# Tuning a minibinder against a RelE/ParE toxin

The target is a bacterial type II toxin-antitoxin system RelE/ParE family toxin.

Target sequence: MSTARKPLVWLGEEIGSPPLASEGKVEAFLLLERLQKGEKLKLPHSRPLPKVGKGFHELRVRDERGNWRIVYRADSDAVVILDVFKKTSGAEQKKSFERCEQRAKRYDREQKARKGDKKG

Starting binder: PEGMTVEELMEIIKRDLAKAEKGGLSKKERKFLLKELIDAIFLVLFKYNINLPEDVHDRKVEWFAANQ

Folding the sequences together gives this model.
């Protein structure tokens, strides 16, 4: 029973707010809304990240504070947000992708455990 | 704002939506309201992992699109 919009799930560290400027936040919100409705995004807004794994993508948002990347995976039941970082160098990207892999593995283990625990 | 509860943030969102829908705001007032709304929405989503009720979400999408 699918709805018009699947939920967002944030897997990063608890932070007050991602540090984008307000216009960047609005653009990100609207792009995420399209993903929640099942739309597949492409350049210039999104690109696949096969180096991280199957189904991983990045949103690309630019504002007065910089060029931002939002790493996500559009699962059937949720848009999973894995990291947000400012694009400044290849080293920052590599660190982000490593975090994303670890966060996704943890999330997938937790989803399996939850489904396995529902039957008593 | 960083210390706000989910209930306080939702109150801000509801009040700011009502102001936006009433109309009569200058361009500067609209800009301030947009900033306050999107900051609260991001805190609810990214700090608390809570998704907005669907009717509230739809009203915000419409308003943001109109003010882009």
């Amino acid at each position: 029973m699918s709805t018009a919009r699947k939920p967002l799930v944030w897997l990063g560290e608890e932070i007050g707010s991602p540090p984008l400027a307000s216009e960047g936040k609005v653009e990100a919100f609207l792009l995420l809304e399209r993903l929640q409705k099942g739309e597949k995004l492409k350049l210039p807004h999104s690109r696949p990240l096969p180096k991280v794994g199957k189904g991983f993508h990045e949103l690309r948002v630019r504002d007065e504070r910089g060029n931002w990347r939002i790493v996500y995976r559009a699962d059937s039941d949720a848009v999973v947000i894995l990291d947000v970082f400012k694009k400044t160098s290849g080293a920052e990207q590599k660190k982000s992708f490593e975090r994303c892999e670890q966060r996704a593995k943890r999330y997938d283990r937790e989803q399996k455990a939850r489904k396995g625990d529902k039957k008593g | 704002p960083e210390g706000m509860t989910v209930e306080e943030l939702m109150e801000i969102i509801k009040r700011d939506l009502a102001k936006a829908e009433k109309g009569g705001l200058s361009k500067k007032e609209r800009k301030f309201l947009l900033k306050e709304l999107i900051d609260a929405i991001f805190l609810v989503l990214f700090k608390y992992n809570i998704n907005l009720p669907e009717d509230v979400h739809d009203r915000k999408v419409e308003w943001f699109a109109a003010n882009q």

All structures and outcomes here are a model's predictions, plausible but untested by experiment.

## Helix 2 and the target's Lys25 and Phe29

The first trial, F42G+L45F+E54R, ranks far worse than the starting design. That design remains the parent, the best so far and the basis of each new trial. In its helix 2, Phe42 rests against the target's Lys25 and Leu45 against Leu8, while Glu54 in helix 3 forms a salt bridge with the target's Arg5. The model cannot place the variant reliably. Glycine removes a ring and tends to loosen helices, and arginine brings like charges together, so several causes are plausible.

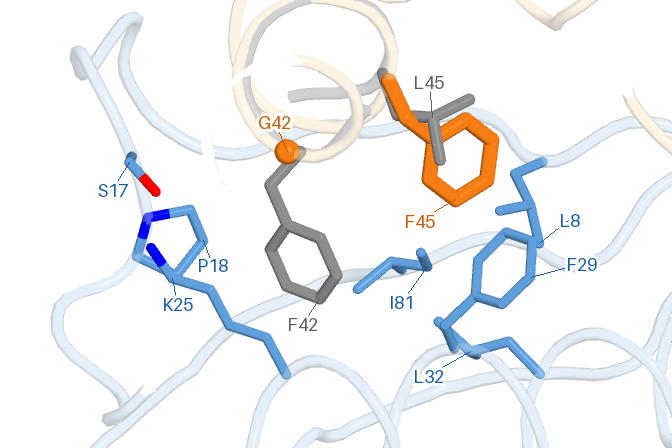
L45F and F42G laid onto the parent's pose, with old side chains gray, new ones orange and target residues, including Leu8, Lys25 and Phe29, blue. Dashes in these pictures mark polar contacts in a single prediction; the discussion ignores those that don't recur across predictions.

I41V+F42M+N51Q is predicted to bind worse. The binder's Val41 still meets the target's Phe29, and Met42 trades Lys25 for Pro18 and Phe29. In the binder's loop, Gln51 stays against the target's Pro7 but loses asparagine's hydrogen bond to the Leu8 backbone, perhaps because it is a carbon longer. The binder's Leu45 and Phe46 also lose contacts.

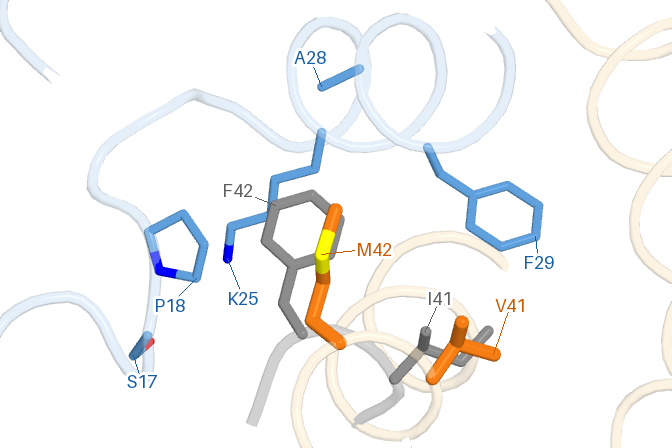
F42M and I41V near the target's Pro18, Lys25 and Phe29.

F42A+F46T is far inferior by the score. The parent's Phe46 nestles among the target's Trp10, Pro18 and Ile81, one helical turn from Phe42. With both rings replaced by small side chains, no dependable binding mode emerges, probably because helix 2 has lost so much hydrophobic surface.

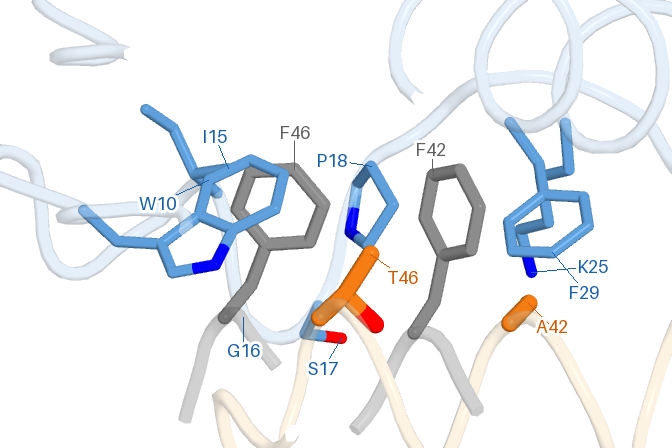
F46T and F42A with the target's Trp10, Pro18 and Lys25.

The next trial, I38Y+F46M+N51V, ranks far worse. The parent's Ile38 lies along a target helix, touching Ser22, Lys25, Val26 and Phe29, and a rigid tyrosine ring may fit poorly there. The binder also gives up its ring at 46 and its hydrogen-bonding side chain at 51. The variant's position is too uncertain to tell these effects apart.

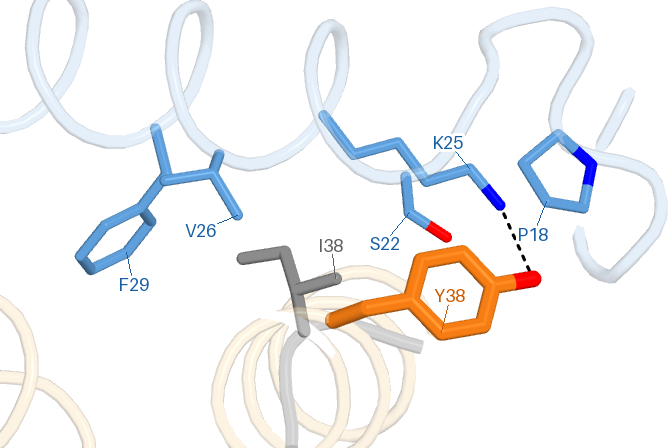
I38Y beside the target's Ser22, Lys25, Val26 and Phe29.

## The loop and its flanking helices

With N49Y+N51Q+E54S, the design is predicted to bind far worse. The parent's loop holds a target strand through hydrogen bonds from Asn49 to the backbone of Trp10 and from Asn51 to that of Leu8. Short amides suit this job because they mimic the backbone's own bonding groups. Replacing both, along with the acid that pairs with the target's Arg5, may be why the model finds no convincing complex.

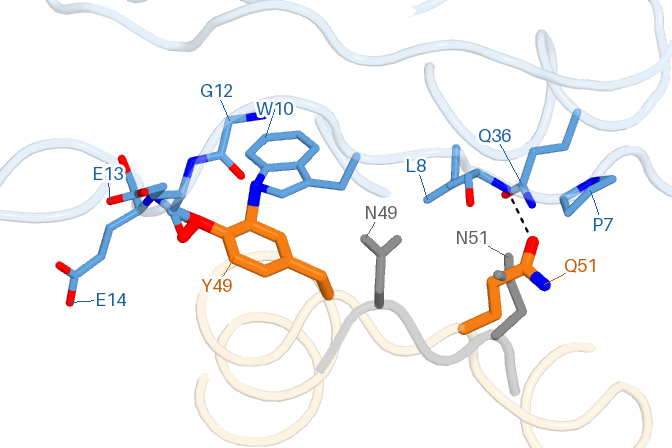
N49Y and N51Q with the target's Pro7, Leu8 and Trp10.

N51Q+H57F+F64L also ranks far worse. In the parent's helix 3, His57 touches the target's Arg5 and Phe29 and hydrogen-bonds to Glu33, while Phe64 covers the target's Val26 and Phe29. Phenylalanine at 57 cannot make that bond, leucine at 64 offers less surface, and the loop again loses Asn51. Any of these could contribute, since the variant has no reliable placement.

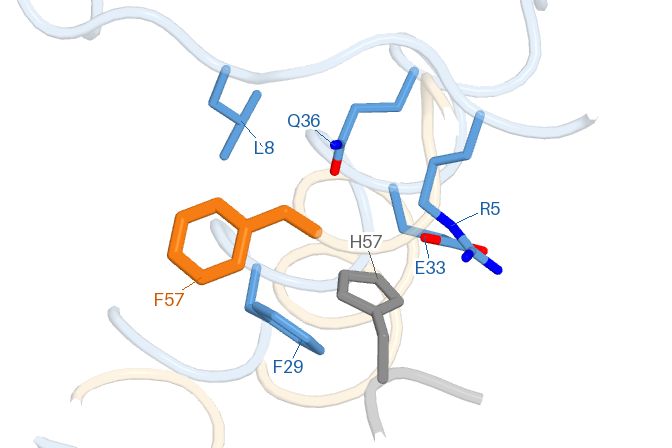
H57F laid onto the parent's pose, near the target's Arg5, Phe29 and Glu33.

By the score, D39T+F46L is far inferior. Asp39 in the parent's helix 2 forms a salt bridge with the target's Lys25, which neutral threonine cannot reproduce. Leucine keeps binder position 46 hydrophobic but offers the target's Trp10 no flat ring. The modelled complex is uncertain, and either loss could be responsible.

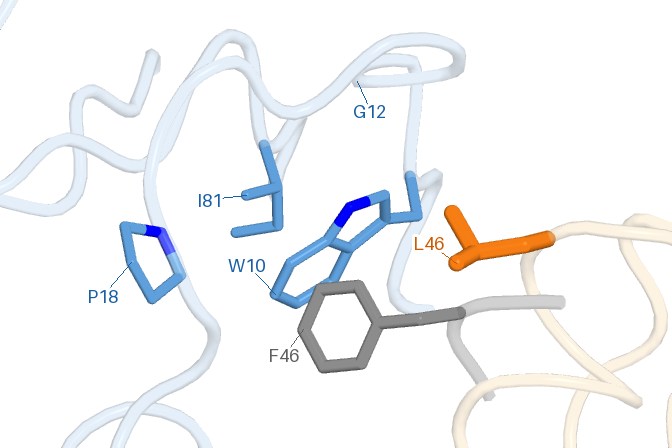
F46L among the target's Trp10, Pro18 and Ile81.

The pair N51Y+E54Q is predicted to bind far worse. A bulky ring replaces the small amide that bonds to the target's Leu8 backbone, and glutamine keeps glutamate's shape without the charge that attracts the target's Arg5. The model settles on no clear arrangement, suggesting that at least one of these polar links matters.

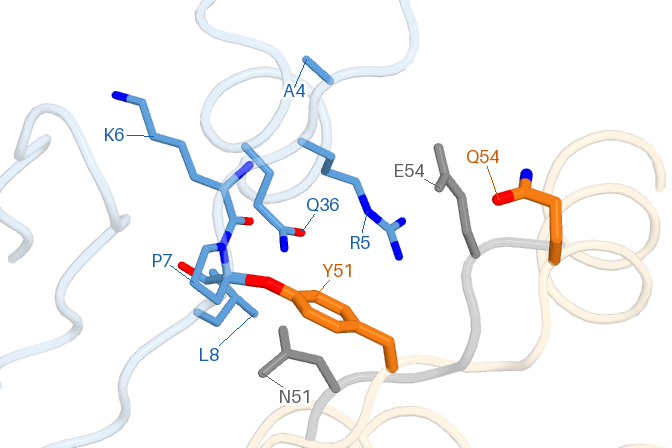
N51Y and E54Q near the target's Arg5, Pro7 and Leu8.

F42R+L45H+K47A, all in helix 2, ranks far worse. The parent's Lys47 only grazes the target's Ile15 and Gly16, so the other changes seem likelier causes. Arginine brings a positive charge to where Phe42 meets the target's Lys25, and histidine brings a polar ring to where Leu45 meets its Leu8. The new contacts cannot be predicted with confidence.

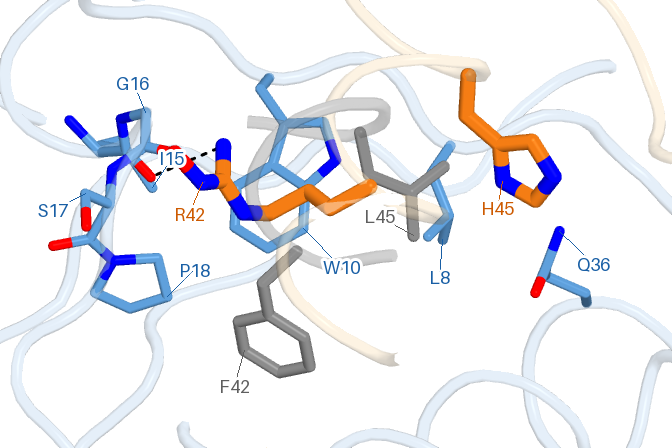
F42R and L45H with the target's Leu8, Trp10 and Pro18.

F46W+K47G is inferior to the parent by the score. The binder's Trp46 keeps phenylalanine's neighbors and also reaches the target's Gly16 and Val84, but its backbone hydrogen bond to Trp10 disappears. Gly47 only brushes the target's Gly16, and the target's Phe29 gains contact with binder Phe42 while losing Ile38. The lost bond or a more flexible helix may outweigh the larger ring's reach.

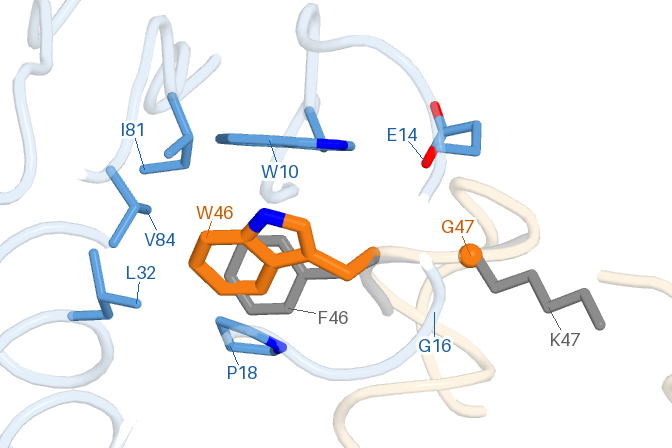
F46W and K47G beside the target's Trp10, Gly16, Ile81 and Val84.

## Around the target's Pro18 loop and Glu33

I38M+F42W is predicted to bind far better and becomes the new parent. Where Phe42 leans only on the target's Lys25, Trp42 spreads across Pro18, Pro19, Leu20, Lys25 and Phe29, bridging a target loop and helix. Met38 keeps the target's Lys25 and Val26 but lets go of Ser22 and Phe29. The binder's Phe46 gains a backbone-to-backbone hydrogen bond with the target's Ile15, although Lys35 and Gln68 lose contacts. The broad indole plausibly fills space that phenylalanine leaves open, with flexible methionine making room, but neither change is tested alone.

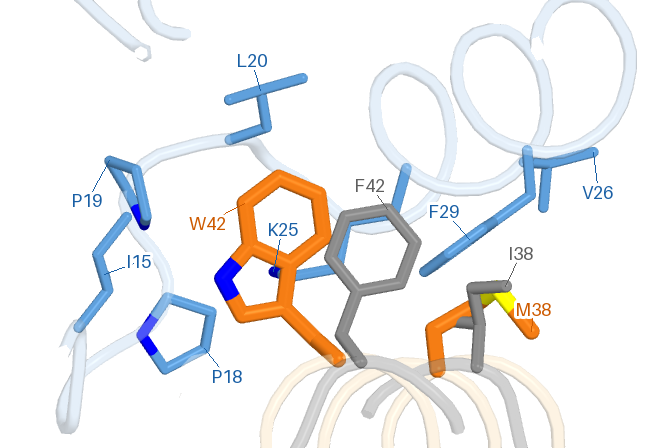
F42W and I38M with the target's Pro18, Pro19, Leu20, Lys25, Val26 and Phe29.

Against this parent, K35H+F46I+N51F ranks far worse. Lys35 has little to lose, merely skimming the target's Ser22. Phe46, however, sits among the target's Trp10, Ile15, Ile81 and Val84, where branched isoleucine may be a poor substitute, and phenylalanine cannot supply Asn51's hydrogen bond to the target strand. No trustworthy pose results.

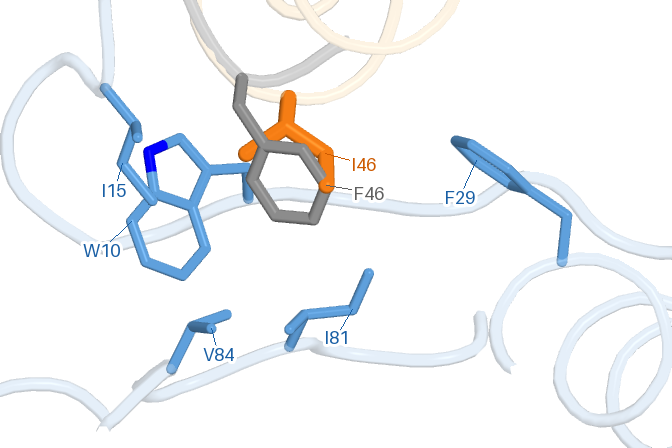
F46I laid onto the parent's pose, among the target's Trp10, Ile15, Ile81 and Val84.

N49S+E54D+F64W comes out far inferior by the score. Serine may be too short to reach the target's Trp10 backbone as Asn49 does, and tryptophan may crowd the spot where Phe64 meets the target's Val26 and Leu30. Glu54 makes only glancing contact with the target's Arg5 in this parent. With the variant's placement unresolved, these explanations stay tentative.

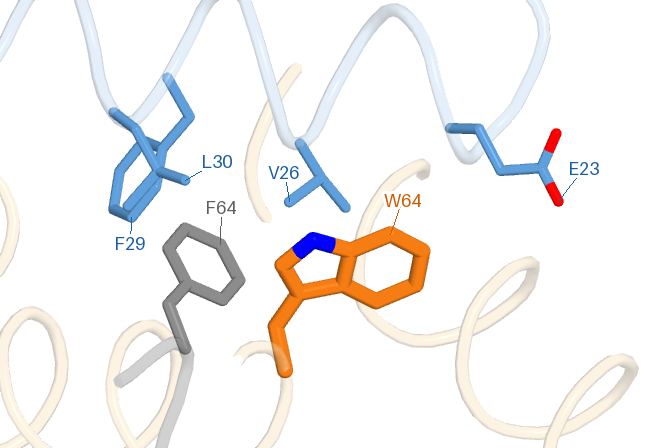
F64W near the target's Val26, Phe29 and Leu30.

K47I+E54D+V61F is predicted to bind far worse. Some contacts look favorable: Asp54 forms a salt bridge with the target's Arg5, and Phe61 adds the target's Leu30 to valine's contact with Glu33. But the binder's Phe64 loses Leu30, and Ile47 largely gives up lysine's contact with the target's Glu14. The two rings may compete for space, though the contacts do not fully explain so large a drop.

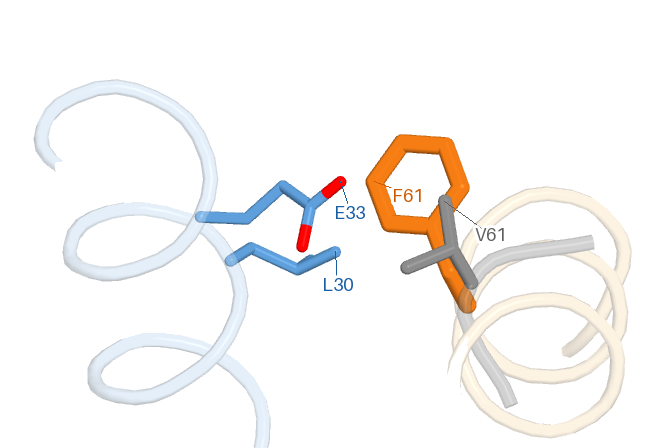
V61F beside the target's Leu30 and Glu33.

The trial of L43H+V61N ranks far worse too. Leu43 rests on the target's Gly16, whereas His43 finds no lasting partner, and nearby Phe46 loses its links to the target's Ile15 backbone and Ile81. Asn61 gains a hydrogen bond to the target's Glu33, but such a bond may scarcely repay the cost of stripping water from both partners.

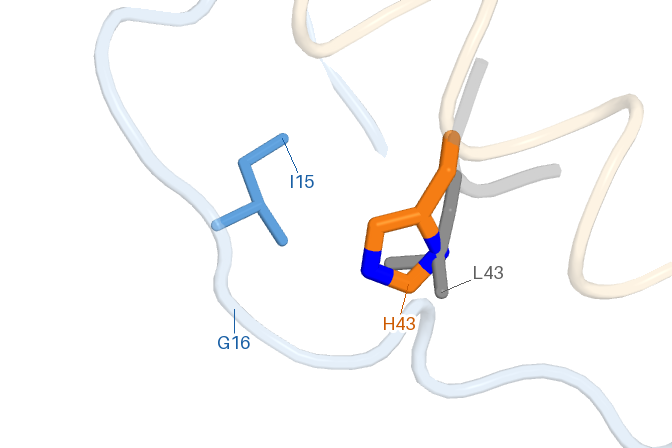
L43H next to the target's Ile15 and Gly16.

For W42D+E54Q+H57Y, predicted binding is far worse. A small, charged aspartate replaces the indole spanning the target's loop and helix, and position 54 loses its charge. Tyrosine is probably too long to reproduce His57's hydrogen bonds to the target's Arg5 and Glu33. The model cannot say reliably where this variant sits.

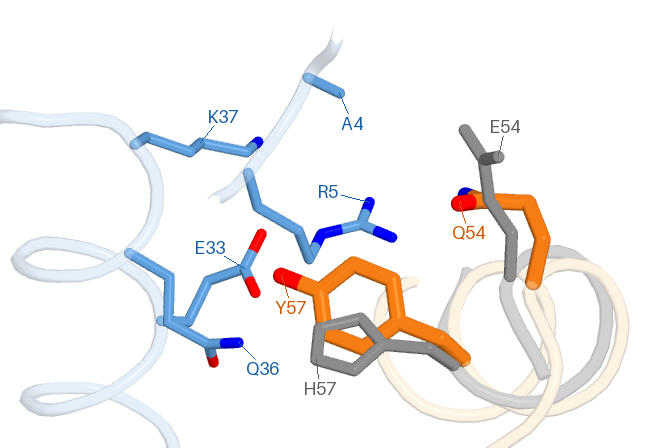
H57Y and E54Q laid onto the parent's pose, near the target's Arg5 and Glu33.

W42F+F46Y+H57Q is inferior by the score. The binder's Phe42 gains the target's Trp10 but no longer reaches Pro19 or Leu20. Tyr46 keeps the target's Trp10 and meets Gly16, yet loses Ile15, Ile81, Val84 and its backbone hydrogen bonds, perhaps because a hydroxyl suits this greasy patch poorly. Gln57 still bonds to the target's Glu33 and swaps a bond with Arg5 for one with Gln36.

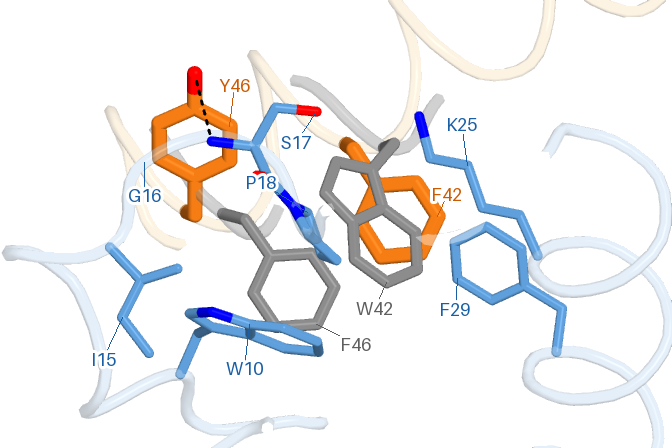
W42F and F46Y with the target's Trp10, Ile15, Pro18 and Phe29.

## Helix 3 and the target's Phe29 and Leu30

K60A+W63V+A65K ranks far better, and all three changes are kept. Lys60 only brushes the target's Phe29, whereas Ala60 sits against the ring. Lys65 makes a light new contact with the target's Leu30, and position 63 has no steady partner before or after. Elsewhere, the binder's Lys35, Leu45 and Gln68 gain the target's Ser22, Phe29 and Leu30 respectively, while Leu34 loses Ser22 and Val26, and Trp42 loses Phe29. Small, helix-friendly alanine may let helix 3 settle closer, but effects within the binder could matter too, and no single change can take the credit.

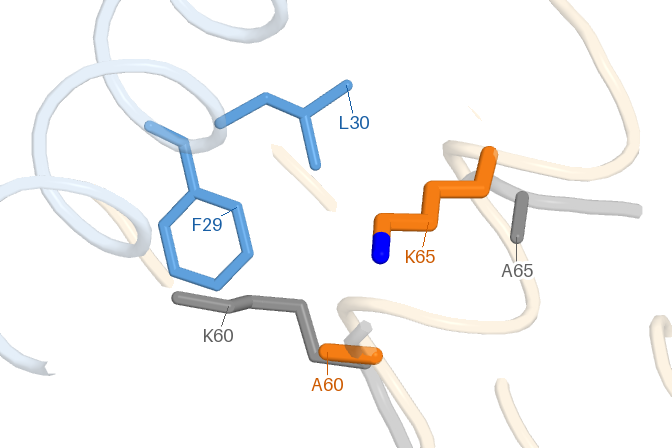
K60A and A65K beside the target's Phe29 and Leu30.

## The whole interface

The best design of the series carries I38M+F42W+K60A+W63V+A65K. It ranks far better than the start, and its interface is modelled with confidence.

Final binder: PEGMTVEELMEIIKRDLAKAEKGGLSKKERKFLLKELMDAIWLVLFKYNINLPEDVHDRAVEVFKANQ

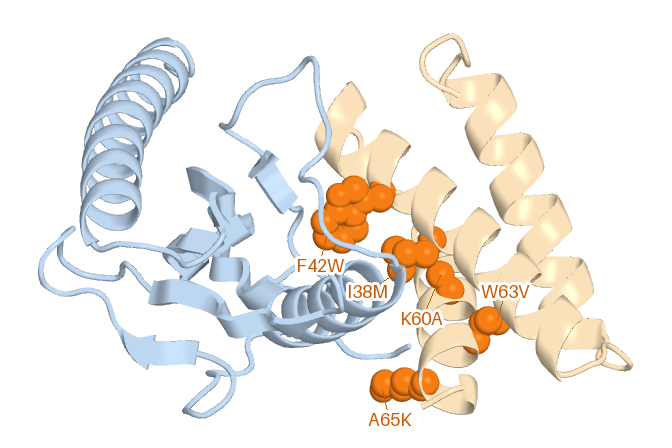
The final complex, with the target pale blue, the binder pale orange and side chains that differ from the start as orange spheres.

The predictions favor a hydrophobic face on helix 2 built around two rings. Tryptophan suits binder position 42, ending up against the target's Leu20, Lys25 and Ala28, with methionine beside it at 38. Phenylalanine suits 46, against the target's Trp10 and Ile81. The target's Phe29 is surrounded by mostly nonpolar side chains from both helices, including Met38, Ile41, Leu45, Val61, Phe64 and the small Ala60.

Around that core, the model prefers closely matched polar groups: asparagines at 49 and 51 for the target strand's backbone, Asp39 for the target's Lys25, acids at 54 and 58 for its Arg5, and His57 for its Glu33.

The rankings argue against small or charged residues at 42, any of the tested replacements for Phe46, disturbing the loop asparagines, removing the acids, and adding bulk at 61 or 64. Because every trial combines changes, these are patterns across variants, and each position's separate contribution remains an inference.